# Shaping a minibinder against a putative nickel-responsive regulator

The site on this bacterial putative nickel-responsive regulator consists mostly of β-strands, where greasy side chains lie among threonines, histidines and arginines. A binder has to cover the nonpolar surface without stripping water from polar groups and leaving them unpaired.

The target sequence: MGIVRFGVSMDEELLARFDADIVRRGYANRSEAIRDLIRERLVREEWRAGEEVVGVITLVYDHHVRNLEARITDIQHDHHHRVISTMHIHLDRDNCLEIIAVRGKGAEIAELASKLIGLKGVRHGRLTATTTGKALA

The starting minibinder, 67 residues long: GKFYDISVRYYNPETGKDETIKIKLPLPNKEYKFYTPYGTYFVLSLDENGNLKVKVYDKDGKLLAEF

Folding the sequences together gives this model.
């Protein structure tokens, strides 16, 4: 399939803020940034439609918190059918980084991420999602 | 530089069980890539000071996360 061109109009101040943001993010031009936004929106629609998606859950946590590491492991075991792989890194004396690749329906992955991120002792947590299907052009 | 002990746990469909791979990153500027079964992949490297950098990419090579 080919490339399609289209125009948009919007408030001048909004566009100026968008341009500043995309420079900060390292995009070469508006078209690259807009394509990524559209892809992200379509990934969210797959989540709403209940399609299977792939995601990454990232946690930074204090490994000295009693039972926290065991709780993280137990939650992953309770959702083992959705956990593809887990990378565990001892960043330093106090911090562990857990990177969990997951697959499943978006709502189920979001629930798993919420359980992990909400544990006391988790300092940072994020769920990043992508698609399991054909690449979006 | 620093050494990082890394554990990667994944499900092995041939055995039906979880397996664990242990990796050490001792060398500056050397990259290691780990691919999940769905194409999402991790790139691990050490900077000039020996500090760990982790980048996570989607199957199309788009950067999803960086530490």
């Amino acid at each position: 399939m080919g490339i399609v061109r289209f125009g948009v109009s919007m408030d001048e101040e909004l566009l100026a803020r968008f341009d500043a943001d995309i420079v900060r993010r390292g995009y070469a031009n508006r078209s690259e940034a807009i394509r990524d936004l559209i892809r992200e929106r379509l990934v969210r629609e797959e989540w709403r439609a209940g399609e299977e998606v792939v995601g990454v859950i990232t946690l930074v946590y204090d490994h000295h918190v009693r039972n926290l590491e065991a709780r993280i492991t137990d939650i992953q075991h309770d959702h083992h059918h959705r956990v593809i792989s887990t990378m565990h890194i001892h960043l330093d004396r106090d911090n562990c980084l857990e990177i969990i690749a997951v697959r499943g329906k978006g709502a189920e992955i979001a629930e798993l991420a919420s359980k992990l991120i909400g544990l006391k002792g988790v300092r940072h947590g994020r769920l990043t999602a992508t698609t399991t299907g054909k690449a979006l052009a | 530089g620093k050494f990082y002990d890394i554990s990667v746990r994944y499900y092995n469909p041939e055995t039906g069980k979880d397996e664990t791979i242990k990796i050490k990153l001792p060398l500056p500027n050397k990259e290691y890539k780990f691919y999940t079964p769905y194409g999402t992949y991790f790139v691990l490297s050490l900077d000039e000071n020996g500090n760990l950098k982790v980048k996570v990419y989607d199957k199309d090579g788009k950067l999803l996360a960086e530490f």

All structures and outcomes here were computed, so they are plausible predictions that no measurement has verified. Each variant was made from the best design so far, called the parent, and every change was in the binder.

## Phe42 to Leu, Asp60 to His

Phe42 in strand 4 became Leu, and loop residue Asp60 became His. The starting design could not be placed reliably on the target, so neither had assignable contacts. Predicted affinity decreased. The variant's placement was also uncertain, leaving no structural explanation.

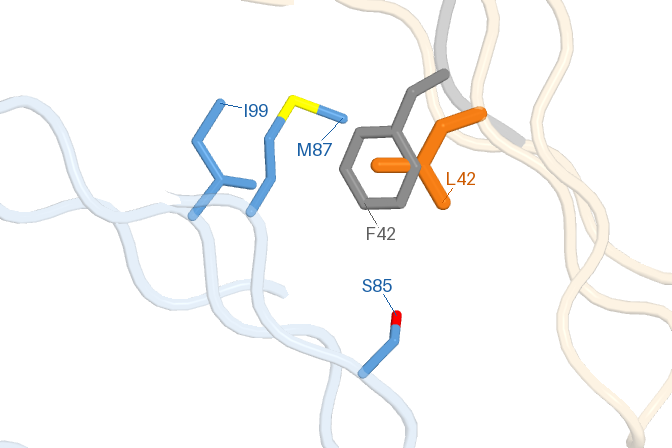
Phe42 to Leu near target Ser85, Met87 and Ile99, with the old side chain gray, the new one orange and target residues blue. Throughout, dashed lines are the polar contacts of just the one model drawn; the text follows the consensus of the predictions, so the two can differ.

## Tyr38 to Phe, Phe42 to Ile

Loop residue Tyr38 lost its hydroxyl, and Phe42 became the β-branched Ile, again without known contacts. The pair was predicted to diminish binding. No dependable binding mode emerged to show why.

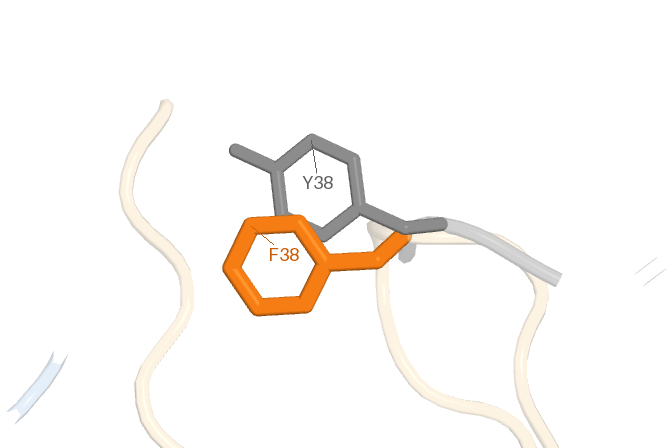
Tyr38 to Phe, with the parent overlaid on the new pose and no target residue close enough to draw.

## Tyr32 to Phe, Thr40 to Leu

Tyr32 to Phe in strand 3 and Thr40 to Leu in strand 4 each removed a hydroxyl from the still unplaced parent. Together they were predicted to boost binding, and this variant became the parent. It adopted a defined pose, with Leu40 against target Val54 and Phe32 lacking a consistent partner. The added nonpolar contact may have helped, although neither change was tested alone.

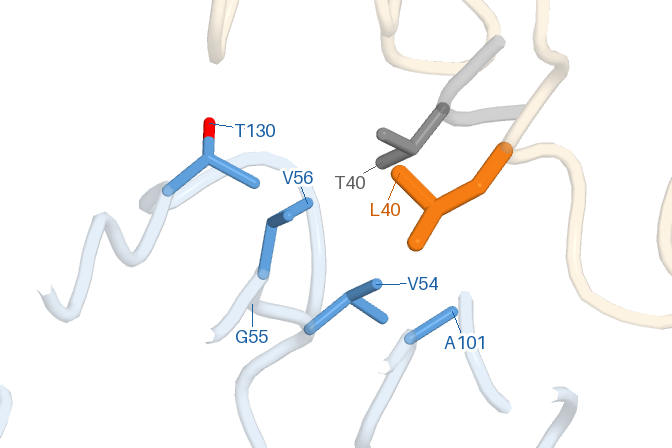
Thr40 to Leu near target Val54, Gly55 and Val56.

## Val8 to Asn, Thr36 to Ser, Phe67 to Arg

Val8 in strand 1, Thr36 in strand 3 and Phe67 in strand 6 rested on target Met87, Ile84 and Leu97, respectively. Changing them to Asn, Ser and Arg was predicted to be damaging. The binder lost its defined placement, plausibly because more polar side chains suited those hydrophobic partners poorly.

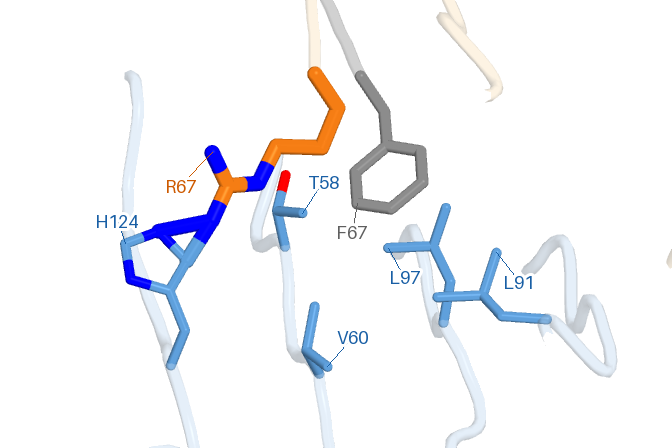
Phe67 to Arg near target Thr58, Val60 and Leu97.

## Leu40 to Phe, Phe42 to Tyr

Leu40, which touched target Val54, grew to Phe, while Phe42, against target Met87 and Ile99, became Tyr. Predicted affinity fell, and the pose became uncertain. Extra bulk or a buried hydroxyl could have disturbed the fit of strand 4.

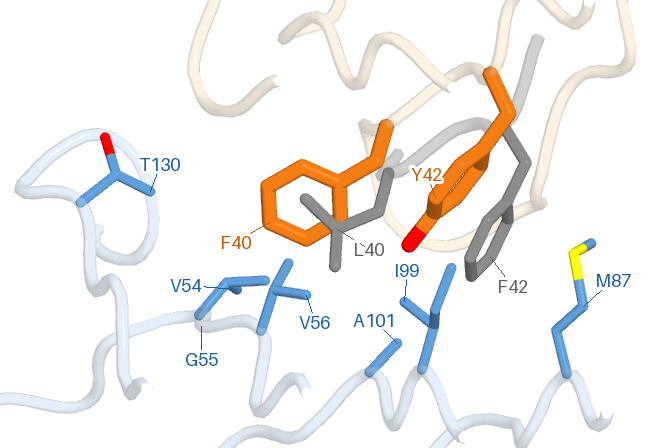
Leu40 to Phe and Phe42 to Tyr, overlaid on the parent's pose near target Val54, Met87 and Ile99.

## Arg9 to His, Phe67 to Gln

Arg9, whose backbone paired with that of target Thr86, became His, and Phe67, on target Leu97, became Gln. This variant was predicted to diminish binding. His9 kept the backbone hydrogen bond and Gln67 touched target Thr58 and Leu97, so the contacts offered no clear cause.

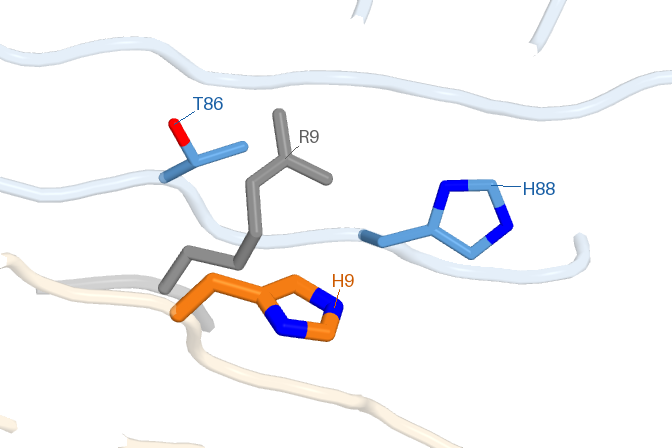
Arg9 to His near target Thr86 and His88, with the parent overlaid on the new pose.

## Lys2 to Arg, Asp58 to Ala

In the loops, Lys2, with no persistent target contact, became Arg, and Asp58, which grazed target Thr130, became Ala. Predicted affinity decreased. Neither new residue engaged the target steadily, and so small a difference in contacts explained little.

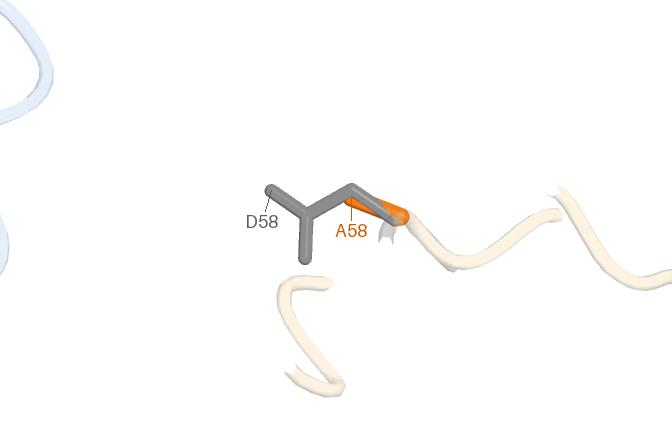
Asp58 to Ala, with the parent overlaid on the new pose and no target residue within drawing range.

## Ser7 to Thr, Phe34 to Arg

Ser7, backbone-paired with target His88, became Thr, and Phe34 in strand 3, which brushed target Ser85, became Arg. The changes were predicted to be damaging. Thr7 preserved the pairing, but Arg34 found no stable partner and binder Thr36 left target Ile84. A long, charged side chain may have unsettled strand 3.

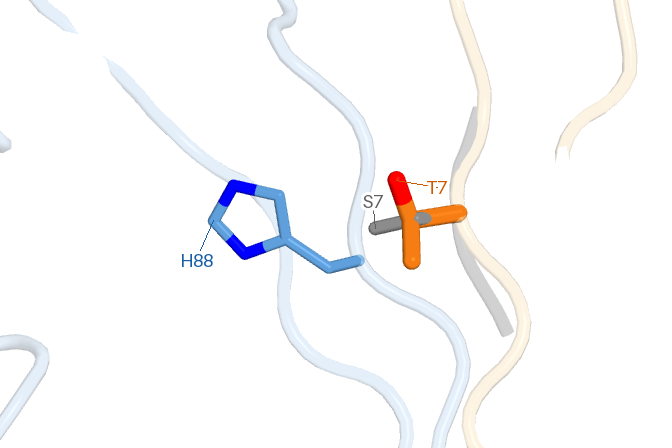
Ser7 to Thr beside target His88, with the parent overlaid on the new pose.

## Phe42 to Leu, Leu52 to Tyr, Phe67 to Gln

Phe42 lay against target Met87 and Ile99, Leu52 in strand 5 against target Ile89, and Phe67 against target Leu97. With Leu, Tyr and Gln in their respective places, predicted affinity increased greatly, and this variant became the parent.

The pose shifted. Leu42 met target Met87 and Ala101, Tyr52 hydrogen-bonded to target Thr58 while leaning on Leu97, and Gln67 reached target Val56, Arg126 and Thr128. Binder Phe32, Leu44 and Val54 gained packing, while Ile6 and Leu64 lost some. Leu42 and Gln67 had each appeared in unfavorable variants, suggesting that Tyr52 or the combination mattered.

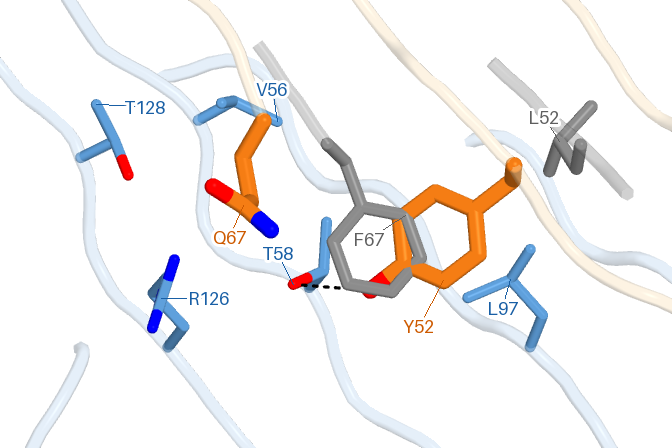
Phe67 to Gln and Leu52 to Tyr near target Thr58, Leu97 and Arg126, with the parent overlaid on the new pose.

## Ile6 to Thr, Asp18 to Glu

Ile6 in strand 1, against target Ile89, became Thr, and Asp18 in strand 2, just reaching target His77, became Glu. The pair was predicted to diminish binding sharply. Thr6 still touched target Ile89, Glu18 hydrogen-bonded to target His77, and binder Arg9 gained a salt bridge to target Glu98. These polar gains perhaps could not repay the loss of hydrophobic surface at position 6.

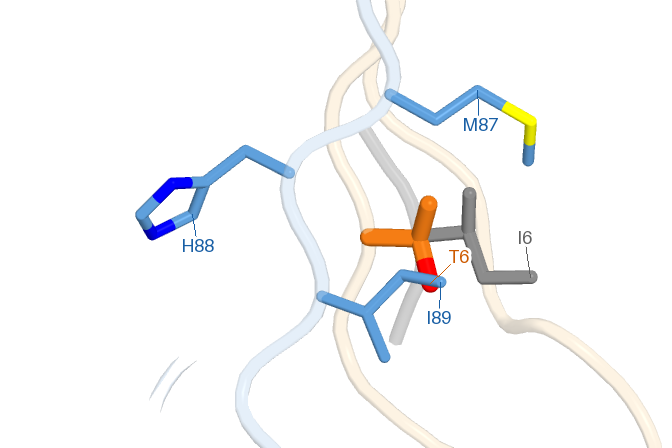
Ile6 to Thr beside target Met87, His88 and Ile89.

## Ile6 to Ala, Arg9 to His

Ile6, on target Ile89, was trimmed to Ala, and Arg9, now also hydrogen-bonded to target Gln76, became His. Predicted affinity dropped steeply. Ala6 kept its partner and His9 its backbone pairing, but the bond to target Gln76 vanished and binder Leu42 left target Met87. As with Thr, a smaller residue at position 6 probably buried less surface, though His9 may have contributed.

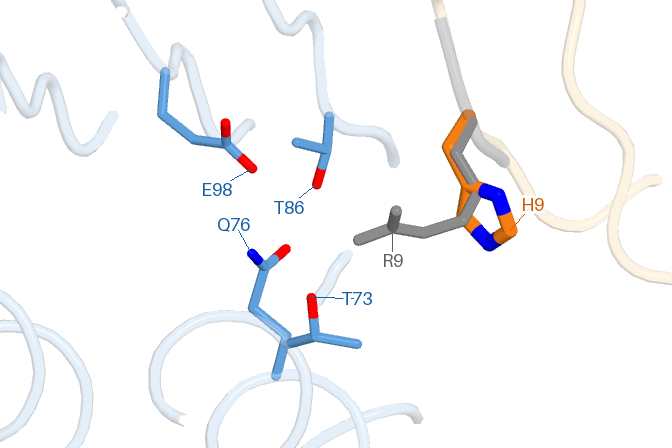
Arg9 to His near target Gln76, Thr86 and Glu98.

## Val8 to Met, Leu44 to Phe

Val8, on target Met87, became Met, and Leu44 in strand 4, on target Met87 and Ile99, became Phe. These enlargements were predicted to be very damaging. Met8 retained its partner and Phe44 lay on target Ile89 and Ile99, but binder Leu42 and Val54 lost target Met87 and Val56, respectively. The extra volume probably crowded a snug interface.

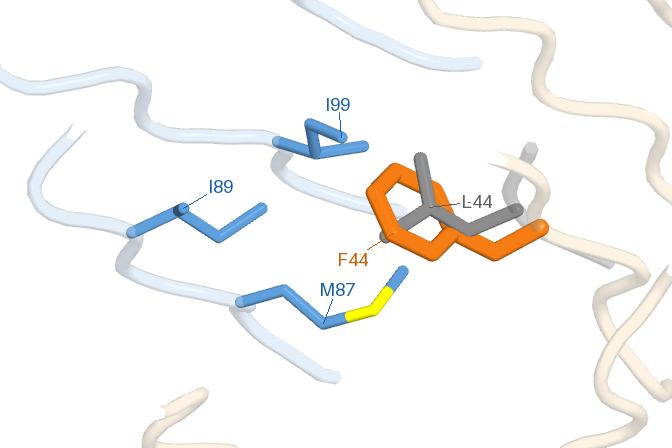
Leu44 to Phe among target Met87, Ile89 and Ile99.

## Ile23 to Ser, Val56 to Leu

Ile23 in strand 2, without a lasting target contact, became Ser. Binder Val56 in strand 5, which only skimmed target Val54, Gly55 and Val56, became Leu. The pair was predicted to be advantageous and was carried forward. Leu56 settled onto that same stretch, and binder Leu44 gained target Ile89, although binder Arg9 and Val54 each gave up a contact. Leucine's longer reach plausibly closed a gap, but its effect was not separated from that of Ser23.

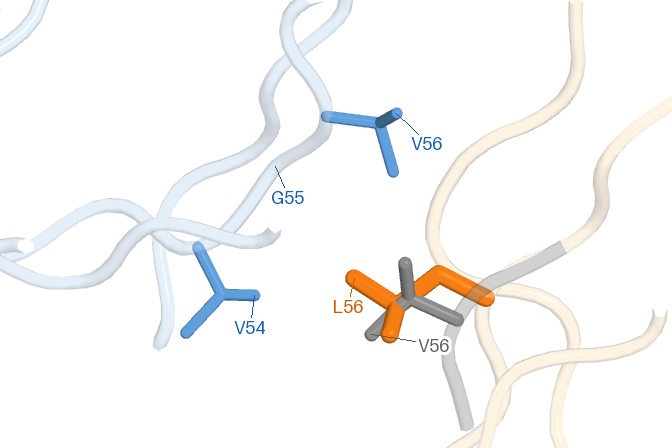
Binder Val56 to Leu beside target Val54, Gly55 and Val56.

## Val8 to Tyr, Ala65 to Gln

Val8, on target Met87, became Tyr, and Ala65 in strand 6, on target Thr128, became Gln. A large decrease in predicted affinity followed. Tyr8 hydrogen-bonded to target Ser85, and Gln65 to target Thr128 and the Ala129 backbone. However, binder Phe34, Leu42 and Leu44 lost existing contacts, so the bulkier residues may have made their bonds at the expense of central packing.

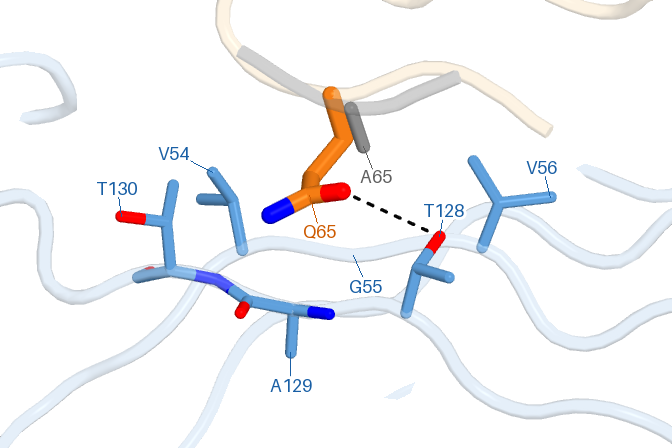
Ala65 to Gln near target Thr128, Ala129 and Thr130.

## Tyr38 to Phe, Gln67 to Lys

Tyr38 lay against target Ile84 and Arg103, while Gln67 hydrogen-bonded to target Thr58 and Thr128 and the backbone of target Val56 and Arg126. Changing them to Phe and Lys was predicted to diminish binding. Phe38 kept only target Ile84, and Lys67 touched target Thr58 and Arg126 without hydrogen bonds. An amide both donates and accepts, whereas lysine only donates, which likely accounted for part of the loss.

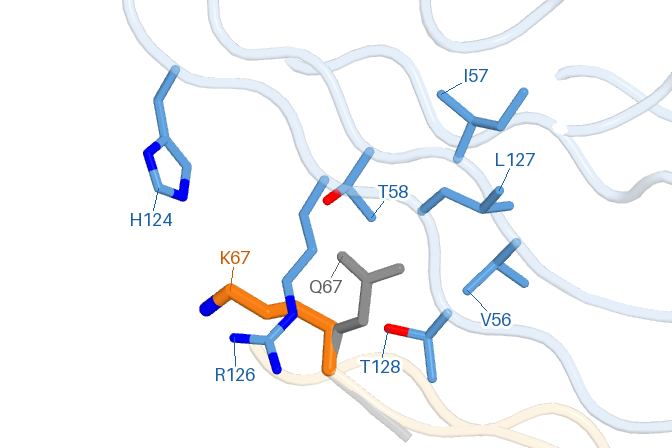
Gln67 to Lys among target Val56, Thr58, Arg126 and Thr128.

## Tyr4 to His, Tyr10 to Arg

In strand 1, Tyr4, covering target Ile89 and Leu91, became His, and Tyr10, on target Ser85, became Arg. Predicted affinity decreased markedly. His4 kept those partners and bonded to the target His90 backbone, but Arg10 scarcely reached the surface, and binder Leu42 and Leu44 both left target Met87. The tyrosine rings may have helped seat the sheet.

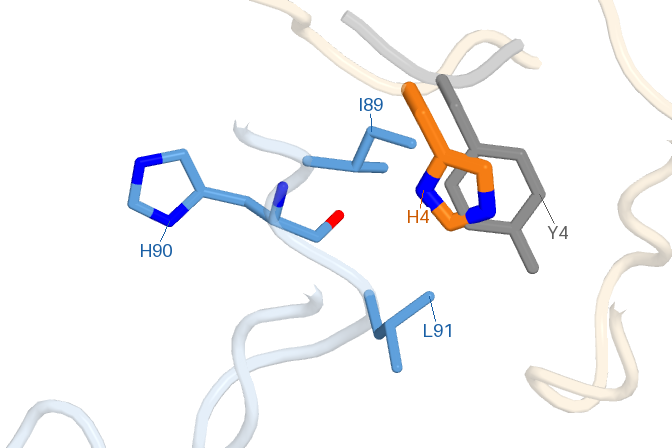
Tyr4 to His beside target Ile89, His90 and Leu91.

## Val8 to Ser, Leu44 to Ile, Gln67 to Arg

Val8, on target Met87, became Ser; Leu44, on target Met87, Ile89 and Ile99, became Ile; and Gln67, bonded around target Thr58, became Arg. The combination was predicted to be severely damaging. Ser8 made only glancing contact, Ile44 lost target Ile89, and Arg67 gave up the hydrogen bonds and sat beside target Arg126. Thinner packing and charge repulsion probably both contributed.

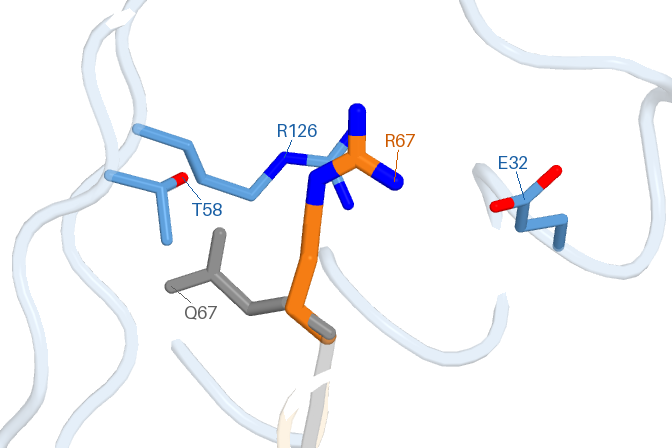
Gln67 to Arg near target Glu32, Thr58 and Arg126, with the parent overlaid on the new pose.

## What this target wants from a binder

The best design was the variant that introduced Ile23 to Ser and Val56 to Leu. It also carried Tyr32 to Phe, Thr40 to Leu, Phe42 to Leu, Leu52 to Tyr and Phe67 to Gln. Its interface was modelled confidently, and its predicted affinity far exceeded that of the start.

The final sequence: GKFYDISVRYYNPETGKDETIKSKLPLPNKEFKFYTPYGLYLVLSLDENGNYKVKLYDKDGKLLAEQ

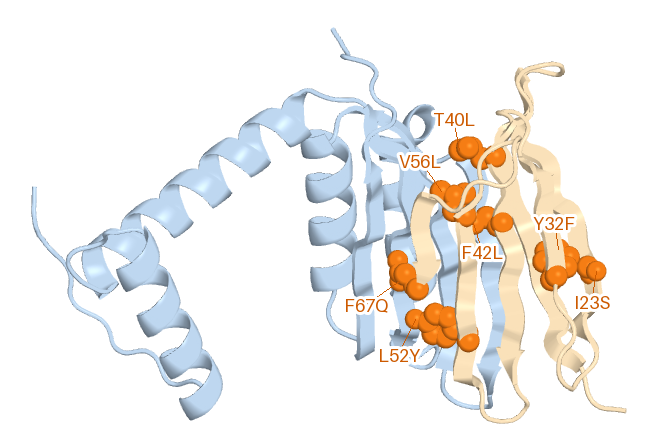
The final complex, with the target pale blue, the binder pale orange and side chains that differ from the start as orange spheres.

The predictions favored a binder strand paired through the backbone of positions 7 and 9 with target His88 and Thr86, flanked by Tyr4 and Tyr10. Over target Met87, Ile89 and Ile99 they favored medium-sized aliphatic side chains, namely Ile6, Val8, Leu42 and Leu44, with Leu56 covering target Val54 through Val56. Around target Thr58 they favored mixed chemistry, with an aromatic Tyr52 and a neutral, hydrogen-bonding Gln67.

Because changes always came in groups, each preference remains an inference. The predictions argued against shrinking position 6, making position 8 polar or bulky, enlarging position 44, and putting a positive charge at position 67. Above all, they favored keeping the packing around target Met87 intact over adding hydrogen bonds at its expense.